Interviewer: What is the most distinctive residue at this site?

Designer: A leucine near the end of the target's last helix, which the nanobody surrounds with both loop and framework side chains. The target is a sugar-binding domain-containing protein from Enterobacteriaceae.

Interviewer: Here is the target: MAIVGIGAVSQQDDATIIRSGYISQGEQLMIGRKGAVGDILGYFFDAKGDVVTDIKIHNELIGLPLSALKTIPVRVGVAGGENKAEAIAAAIKGGYINALVTDQDTAAAILRS

And the starting nanobody: EVQLLESGGGLVQPGGSLRLSCAASGRTPSIEEMGWFRQAPGKGREFVATIRWSDGRTYYGDSVKGRFTISRDNSKNTAYLQMNSLRAEDTAVYYCAAAVFRYIGGIWVVFGFYWGQGTQVTVSS

Predicted complex (target, then binder):
């Protein structure tokens, strides 16, 4: 069983990577321009769930790659707030998670994103 | 496996009405939300309306608010879209969509998102 947090890419979100000082605000804006809507384990993915290419930070990450995550049978995403609905939808489409811990309003918003 | 069976499209004059239906079938479906998106030629897919299965709460896109009404029949796993005061700009392929999740022990088990094959709606003189 894997449990992962899902981050959203927006100007109004505090991405863990920015808060830690690992990437700049300018880098996050460029990642958004490349189509990223969310991240898992520091890997940014677009609305289809595809990992966004040409992201420098992806080459610096240490740990489990997203392809290895998908080999785990039970994959629980943890995310709260309707502002994360698009990122959650993309994570599901990408096959990174198959279960979710969130509130009911956020769960209901996923289809609309 | 969930299948969405769509019906009710067609040709209608401006100002007219149509009713779309979308029936979910399959082994023990766990629908959380169901609704419609539409796509006109050369344009992106646009949100039209959804209904939350648990409490019947509805959501509408700005371009259809006040003219379209979404409803449901839980006993048939079917959603309905009543489209009134139709305009030429409503011409599109309408796709039924469903989020099939089940809440078990504090966790949403994700079965997936499902889409119908699309129903043509044409509004023309």
């Amino acid at each position: 069983m894997a449990i992962v947090g899902i981050g959203a890419v927006s100007q109004q979100d505090d991405a863990t990577i920015i808060r830690s000082g690992y990437i700049s605000q300018g880098e996050q804006l460029m990642i958004g321009r490349k189509g990223a809507v969310g991240d898992i384990l520091g890997y940014f993915f677009d609305a289809k769930g595809d990992v966004v290419t040409d992201i420098k930070i992806h080459n610096e990450l240490i740990g489990l790659p997203l392809s290895a995550l998908k080999t785990i049978p039970v994959r629980v995403g943890v995310a709260g707030g309707e502002n994360k609905a698009e990122a959650i939808a993309a994570a599901i489409k990408g096959g990174y998670i198959n279960a979710l811990v969130t509130d009911q309003d956020t769960a209901a918003a996923i289809l609309r994103s | 496996e969930v299948q969405l069976l769509e019906s009710g499209g067609g040709l209608v004059q401006p100002g007219g009405s149509l009713r779309l239906s979308c029936a979910a079938s399959g082994r023990t479906p766990s629908i959380e939300e169901m609704g419609w998106f539409r796509q006109a030629p050369g344009k992106g897919r646009e949100f039209v309306a959804t209904i939350r299965w648990s409490d019947g709460r509805t959501y509408y896109g700005d371009s259809v608010k006040g003219r379209f009404t979404i409803s449901r029949d839980n006993s048939k796993n079917t959603a309905y879209l009543q489209m009134n005061s139709l305009r030429a700009e409503d011409t599109a392929v309408y796709y039924c969509a469903a989020a099939v999740f089940r809440y078990i022990g504090g966790i949403w088990v994700v079965f997936g998102f499902y889409w119908g094959q699309g129903t043509q709606v044409t509004v023309s003189s």

How do they meet?

Designer: Numbering runs sequentially along each chain. The leucine is target L111, contacted by the binder's E33, F37, A99 and F113. Binder E33 and R52 form salt bridges with target R112 and D105, respectively, while CDR3 makes backbone hydrogen bonds to target N98 and L100. All structures and outcomes here are computed predictions about the interface, and none is measured.

Interviewer: What does E32Y/V109Y/V110I do?

Designer: It is expected to enhance affinity. In CDR1, E32 only grazes the helix, whereas Y32 lies against target A107 and A108 and hydrogen-bonds to the Q104 backbone. In CDR3, Y109 settles against target A99, and I110 keeps valine's contacts while reaching target L100. Binder T50, R52 and S54 each give up a contact, but better coverage of nonpolar surface plausibly outweighs that. The substitutions share the credit and carry forward as the best design so far.

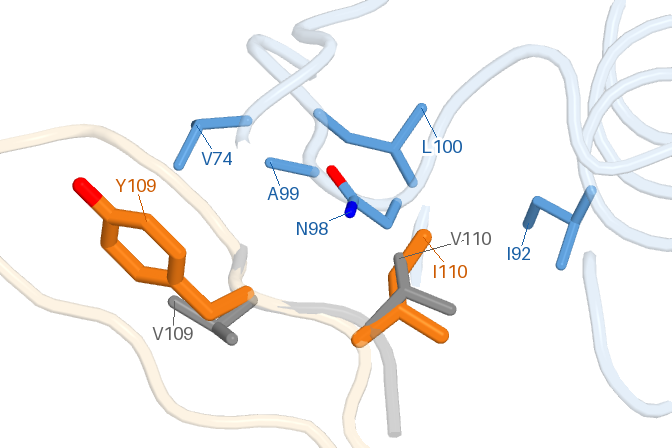
V110I and V109Y near target I92, N98, A99 and L100, with old side chains gray, new ones orange and target residues blue. Throughout, dashed lines are the polar contacts of just the one model drawn; the text counts only contacts that most of the models share.

Interviewer: And P29D/I31T/W108Y on that design?

Designer: It is much less likely to bind, by the model, and has no reliable placement. CDR1's P29 and I31 have no steady target contacts, though they may shape their loop. CDR3's W108 touches target L100, Q104 and A107 and hydrogen-bonds to the T102 backbone. The cause could lie in either loop.

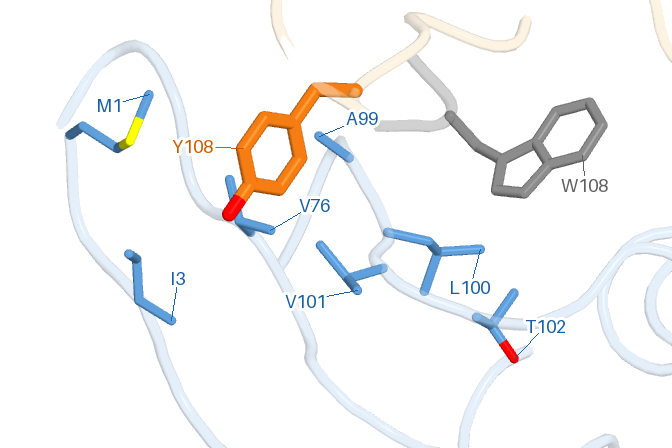
W108Y near target L100, V101 and T102.

Interviewer: How about A99L/F111L, both in CDR3?

Designer: That is expected to be a far weaker binder, with no dependable pose. Binder A99 sits against target L111, while binder F111 makes no lasting contact. Crowding at position 99 is a possibility, but this pair can't establish it.

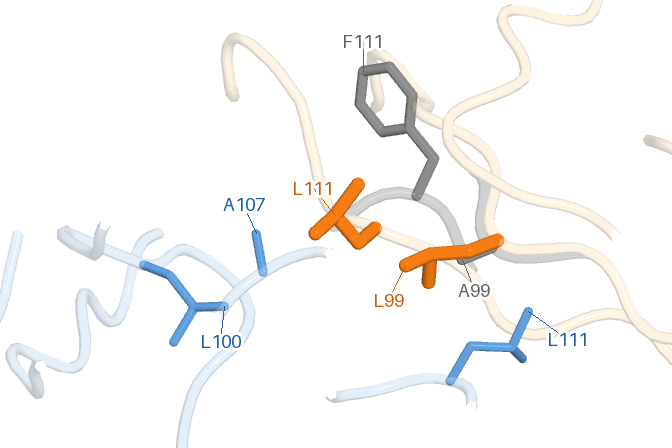
A99L and F111L with target L100, A107 and L111.

Interviewer: What comes of R52Y/W108I?

Designer: Affinity is expected to fall sharply, and the docking becomes uncertain. Tyrosine cannot replace the charge that CDR2's R52 offers target D105, and isoleucine lacks the broad ring of binder W108. Either loss could matter.

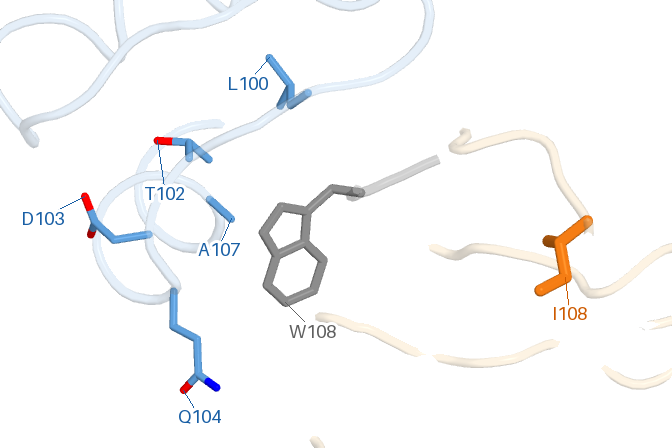
W108I beside target L100, Q104 and A107.

Interviewer: And G105N/I107L/W108Y, all within CDR3?

Designer: By the model, binding is far less likely, and no pose is convincing. Binder G105 has no steady contact, and I107 only brushes the target's strand. Replacing glycine could restrict the loop's turn, but that can't be separated from the other substitutions.

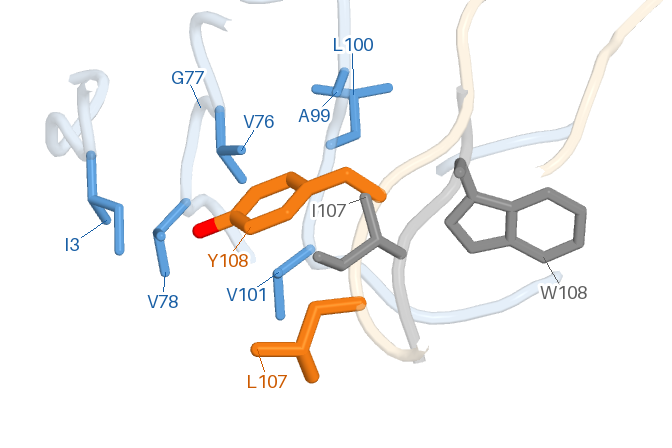
W108Y and I107L near target A99, L100 and V101.

Interviewer: How does E33V/A98M/Y109I fare?

Designer: A much weaker binder is expected, with no settled arrangement. Valine removes the charge that binder E33 pairs with target R112. Methionine adds bulk where binder A98 grazes target L111, and isoleucine replaces the ring lying on target A99. Losing the salt bridge is a plausible contributor.

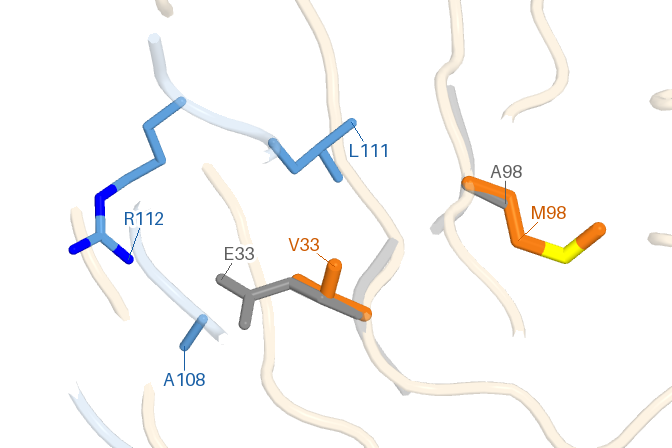
E33V and A98M beside target A108, L111 and R112.

Interviewer: What about I107D/Y109S/I110L?

Designer: It is expected to reduce affinity greatly, and the binder shifts. Its S109 makes a backbone hydrogen bond with target T102, but D107 only skims the surface, and L110 loses isoleucine's packing and the backbone bond to target N98. Framework F37 also leaves target L111 and R112. New contacts elsewhere, including with target V101, apparently don't compensate.

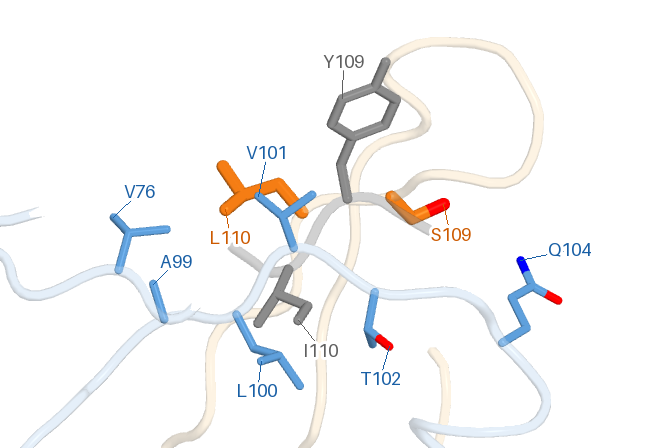
I110L and Y109S near target A99, L100, V101 and T102.

Interviewer: And W108Y/F113I?

Designer: This variant is much less likely to bind, by the model, and its position is unresolved. CDR3's F113 spans target I92, I110 and L111, a hydrophobic patch that isoleucine may cover poorly. W108Y again comes with another substitution, so its own effect remains unknown.

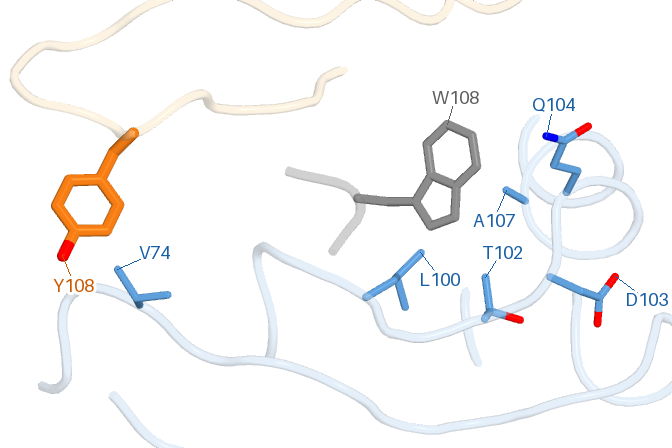
W108Y with target L100, T102, Q104 and A107.

Interviewer: What happens with M34L/I107W/F113M?

Designer: It is expected to bind far more weakly, and no trustworthy pose emerges. Binder M34 and I107 touch the target only lightly, while F113 sits on that hydrophobic patch. Flexible methionine may be a poor stand-in for a flat ring, though the other substitutions could also disturb the loops.

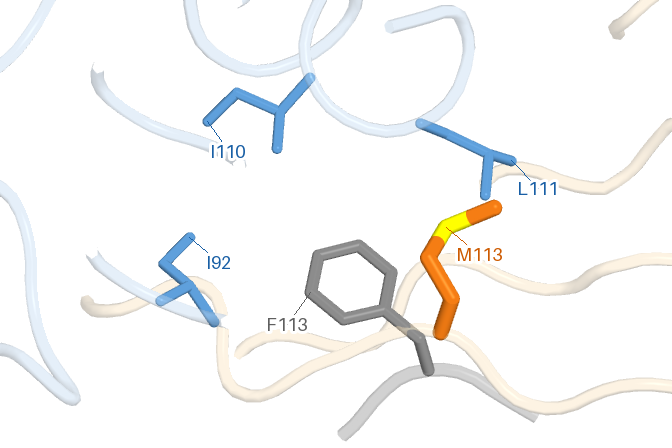
F113M near target I92, I110 and L111.

Interviewer: What does A99L do alone?

Designer: It is expected to cut affinity drastically, leaving no reliable pose. Alanine's methyl group already meets target L111, so I infer that there is no room for leucine. This substitution alone could account for the A99L/F111L result.

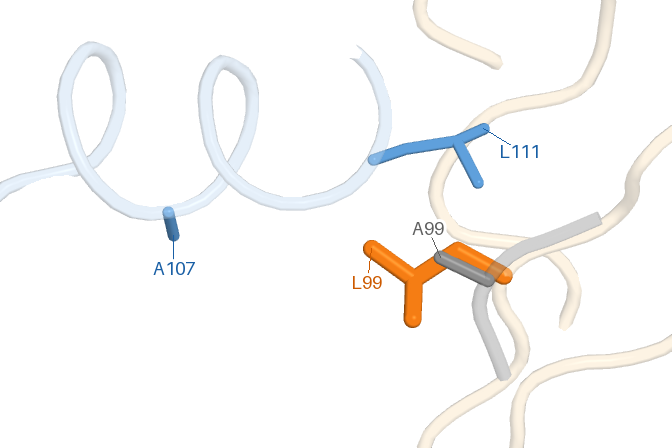
A99L beside target A107 and L111.

Interviewer: And A99T?

Designer: Binding is again much less likely, by the model, with the placement uncertain. Threonine is smaller than leucine, but it branches next to the backbone and brings a hydroxyl toward nonpolar target L111. Both results suggest a tight space suited to alanine.

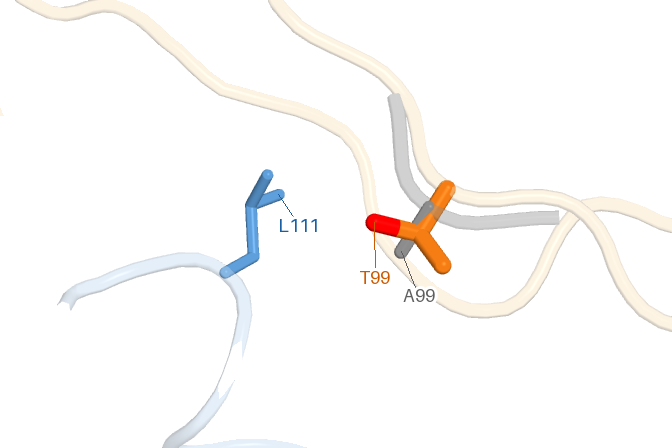
A99T next to target L111.

Interviewer: How does A99L/F101L turn out?

Designer: It is expected to be a much weaker binder, without a clear pose. CDR3's F101 rests on target A107 and I110. Shrinking it evidently doesn't rescue leucine at binder position 99, and we learn little about F101L itself.

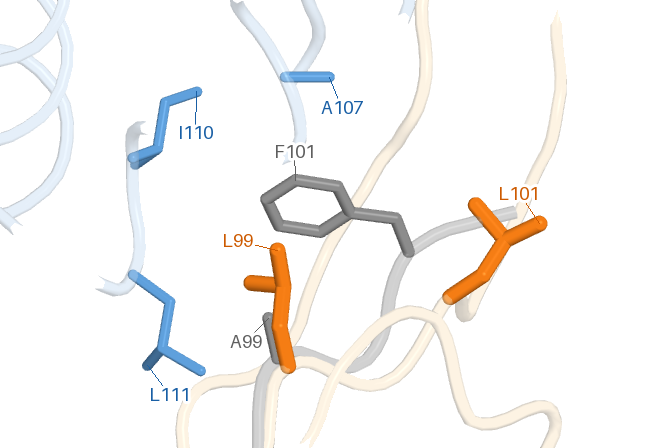
A99L and F101L near target A107, I110 and L111.

Interviewer: What about R57K/W108Y?

Designer: This one is expected to be a stronger binder, and becomes the best design so far. Y108 keeps the backbone bond to target L100 and the contact with A107, and rests against T102 instead of hydrogen-bonding to it. In CDR2, R57's salt bridge with target D105 gives way to a light touch from K57, while S54 regains its hydrogen bond to target Q104. Neither substitution can take sole credit, but tyrosine can fit here, so its earlier showings may reflect the accompanying substitutions.

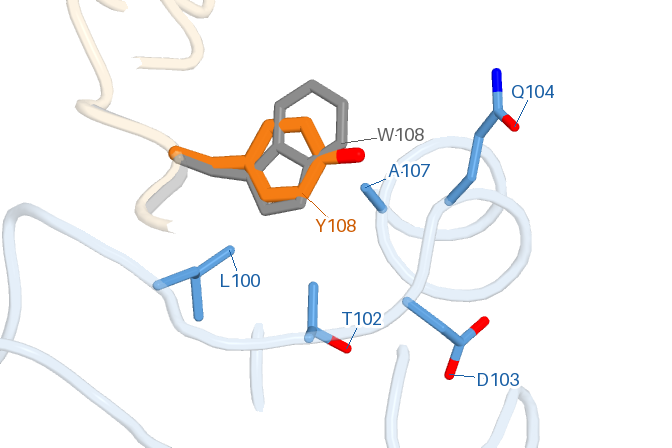
W108Y among target L100, T102, Q104 and A107.

Interviewer: And Y108L from there?

Designer: A large drop in affinity is expected, and the pose becomes unreliable. Binder Y108 lies against target T102 and A107. Leucine could in principle make the same backbone bond, so the likely loss is the flat aromatic surface that tyrosine and tryptophan share.

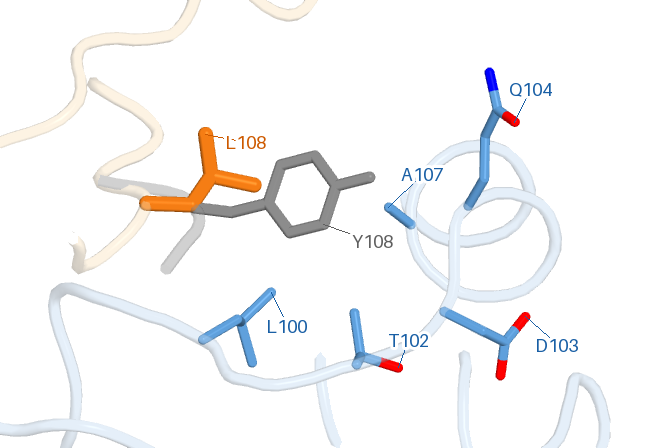
Y108L beside target L100, T102 and A107.

Interviewer: What is the result of V100A/F113I?

Designer: It is far less likely to bind, by the model, with no well-defined complex. Binder V100 has no steady contact, whereas F113 covers target I92, I110 and L111. Every replacement of that ring accompanies a steep decline, although none comes alone.

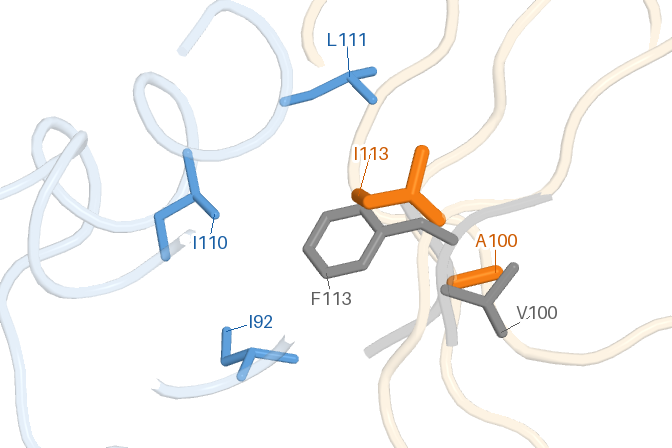
F113I and V100A with target I92, I110 and L111.

Interviewer: What does A99L do now that the binder carries K57 and Y108?

Designer: It is still expected to weaken binding greatly, with no credible pose. Binder A99 remains against target L111, and the space there appears just as tight.

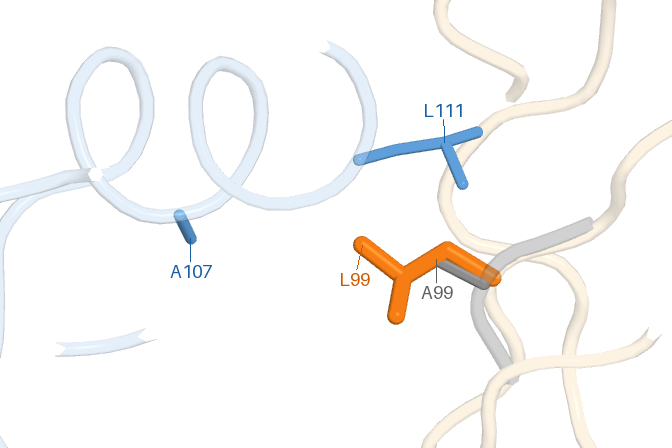
A99L near target A107 and L111.

Interviewer: And A99L/F101L in this background?

Designer: By the model, it too is much less likely to bind, and its placement is unclear. Binder F101 here rests on target A107, but trimming it again fails to offset the presumed crowding against target L111.

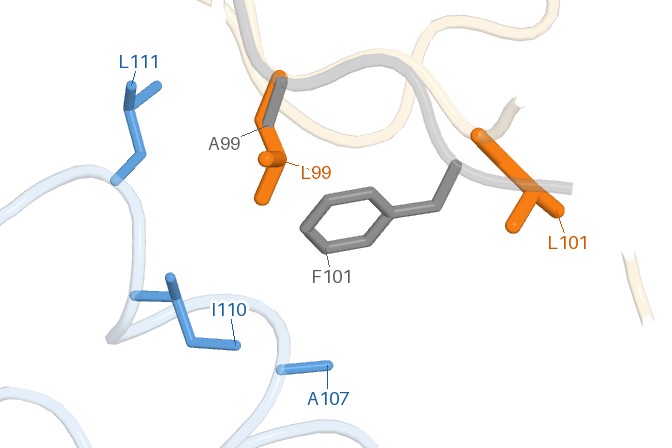
A99L and F101L beside target A107, I110 and L111.

Interviewer: What about F111L alone?

Designer: It is expected to enhance affinity, and joins the best design so far. Neither phenylalanine nor leucine at this binder position touches the target steadily, so contacts don't explain the gain. An effect on CDR3's shape is conceivable. Its earlier pairing with A99L says little about its own effect.

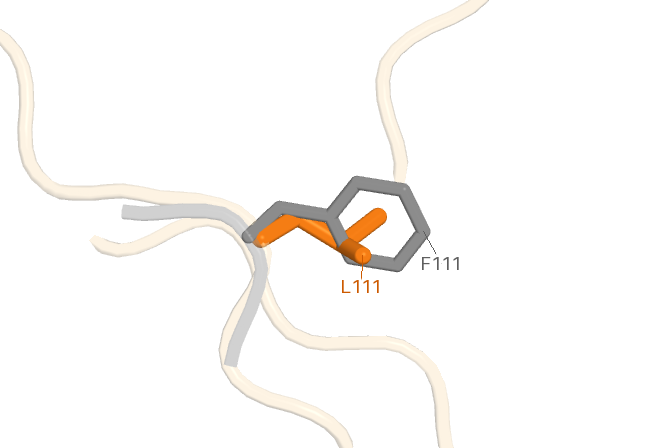
F111L, with no target residue close enough to draw.

Interviewer: And Y59E/Y109H?

Designer: That is expected to be a far weaker binder, with no firm pose. CDR2's Y59 lies against target A108 and R112, and binder Y109 against target A99. Glutamate might pair with the arginine, but it gives up the ring and brings negative charge toward target D105. Histidine is smaller and more polar than tyrosine. Either substitution could be responsible.

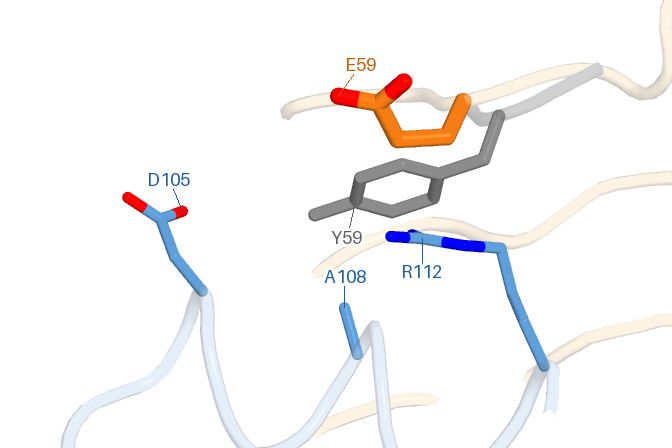
Y59E near target D105, A108 and R112.

Interviewer: Which design comes out best overall?

Designer: The one carrying E32Y/R57K/W108Y/V109Y/V110I/F111L. It is expected to be a much stronger binder than the start, and its interface is confidently predicted, with K57 now forming a salt bridge to target D105.

Its sequence is: EVQLLESGGGLVQPGGSLRLSCAASGRTPSIYEMGWFRQAPGKGREFVATIRWSDGKTYYGDSVKGRFTISRDNSKNTAYLQMNSLRAEDTAVYYCAAAVFRYIGGIYYILGFYWGQGTQVTVSS

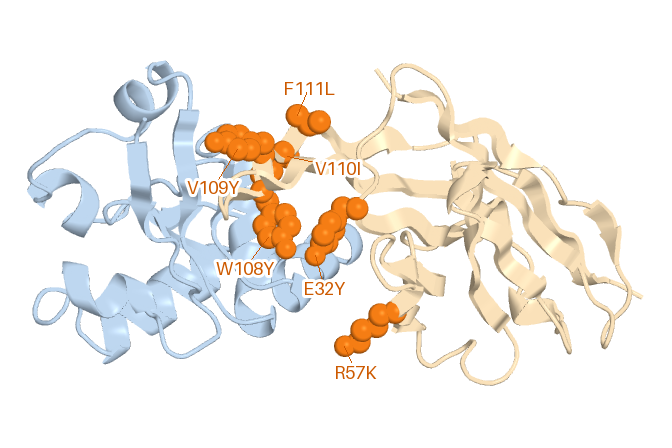
The final complex, with the target pale blue, the binder pale orange and side chains that differ from the start as orange spheres.

Interviewer: So what does this target want from a binder?

Designer: The predictions favor close nonpolar packing around target L111, with a small alanine at binder position 99 and phenylalanines at 37 and 113. Along the helix, they favor tyrosines at binder 32 and 59 over the target's alanines, E33 opposite target R112, and positive side chains at binder 52 and 57 opposite target D105. Beside the strand, they favor CDR3 backbone bonds to target N98 and L100, with an aromatic ring at binder 108, tyrosine at 109 and isoleucine at 110. Leucine is preferred at binder 111, for reasons the contacts don't reveal.

The clearest things to avoid are enlarging binder A99 and replacing the ring at 108 with an aliphatic side chain. Removing the salt bridges or the rings at binder 59, 109 and 113 also looks unfavorable, though that evidence comes only from combined substitutions.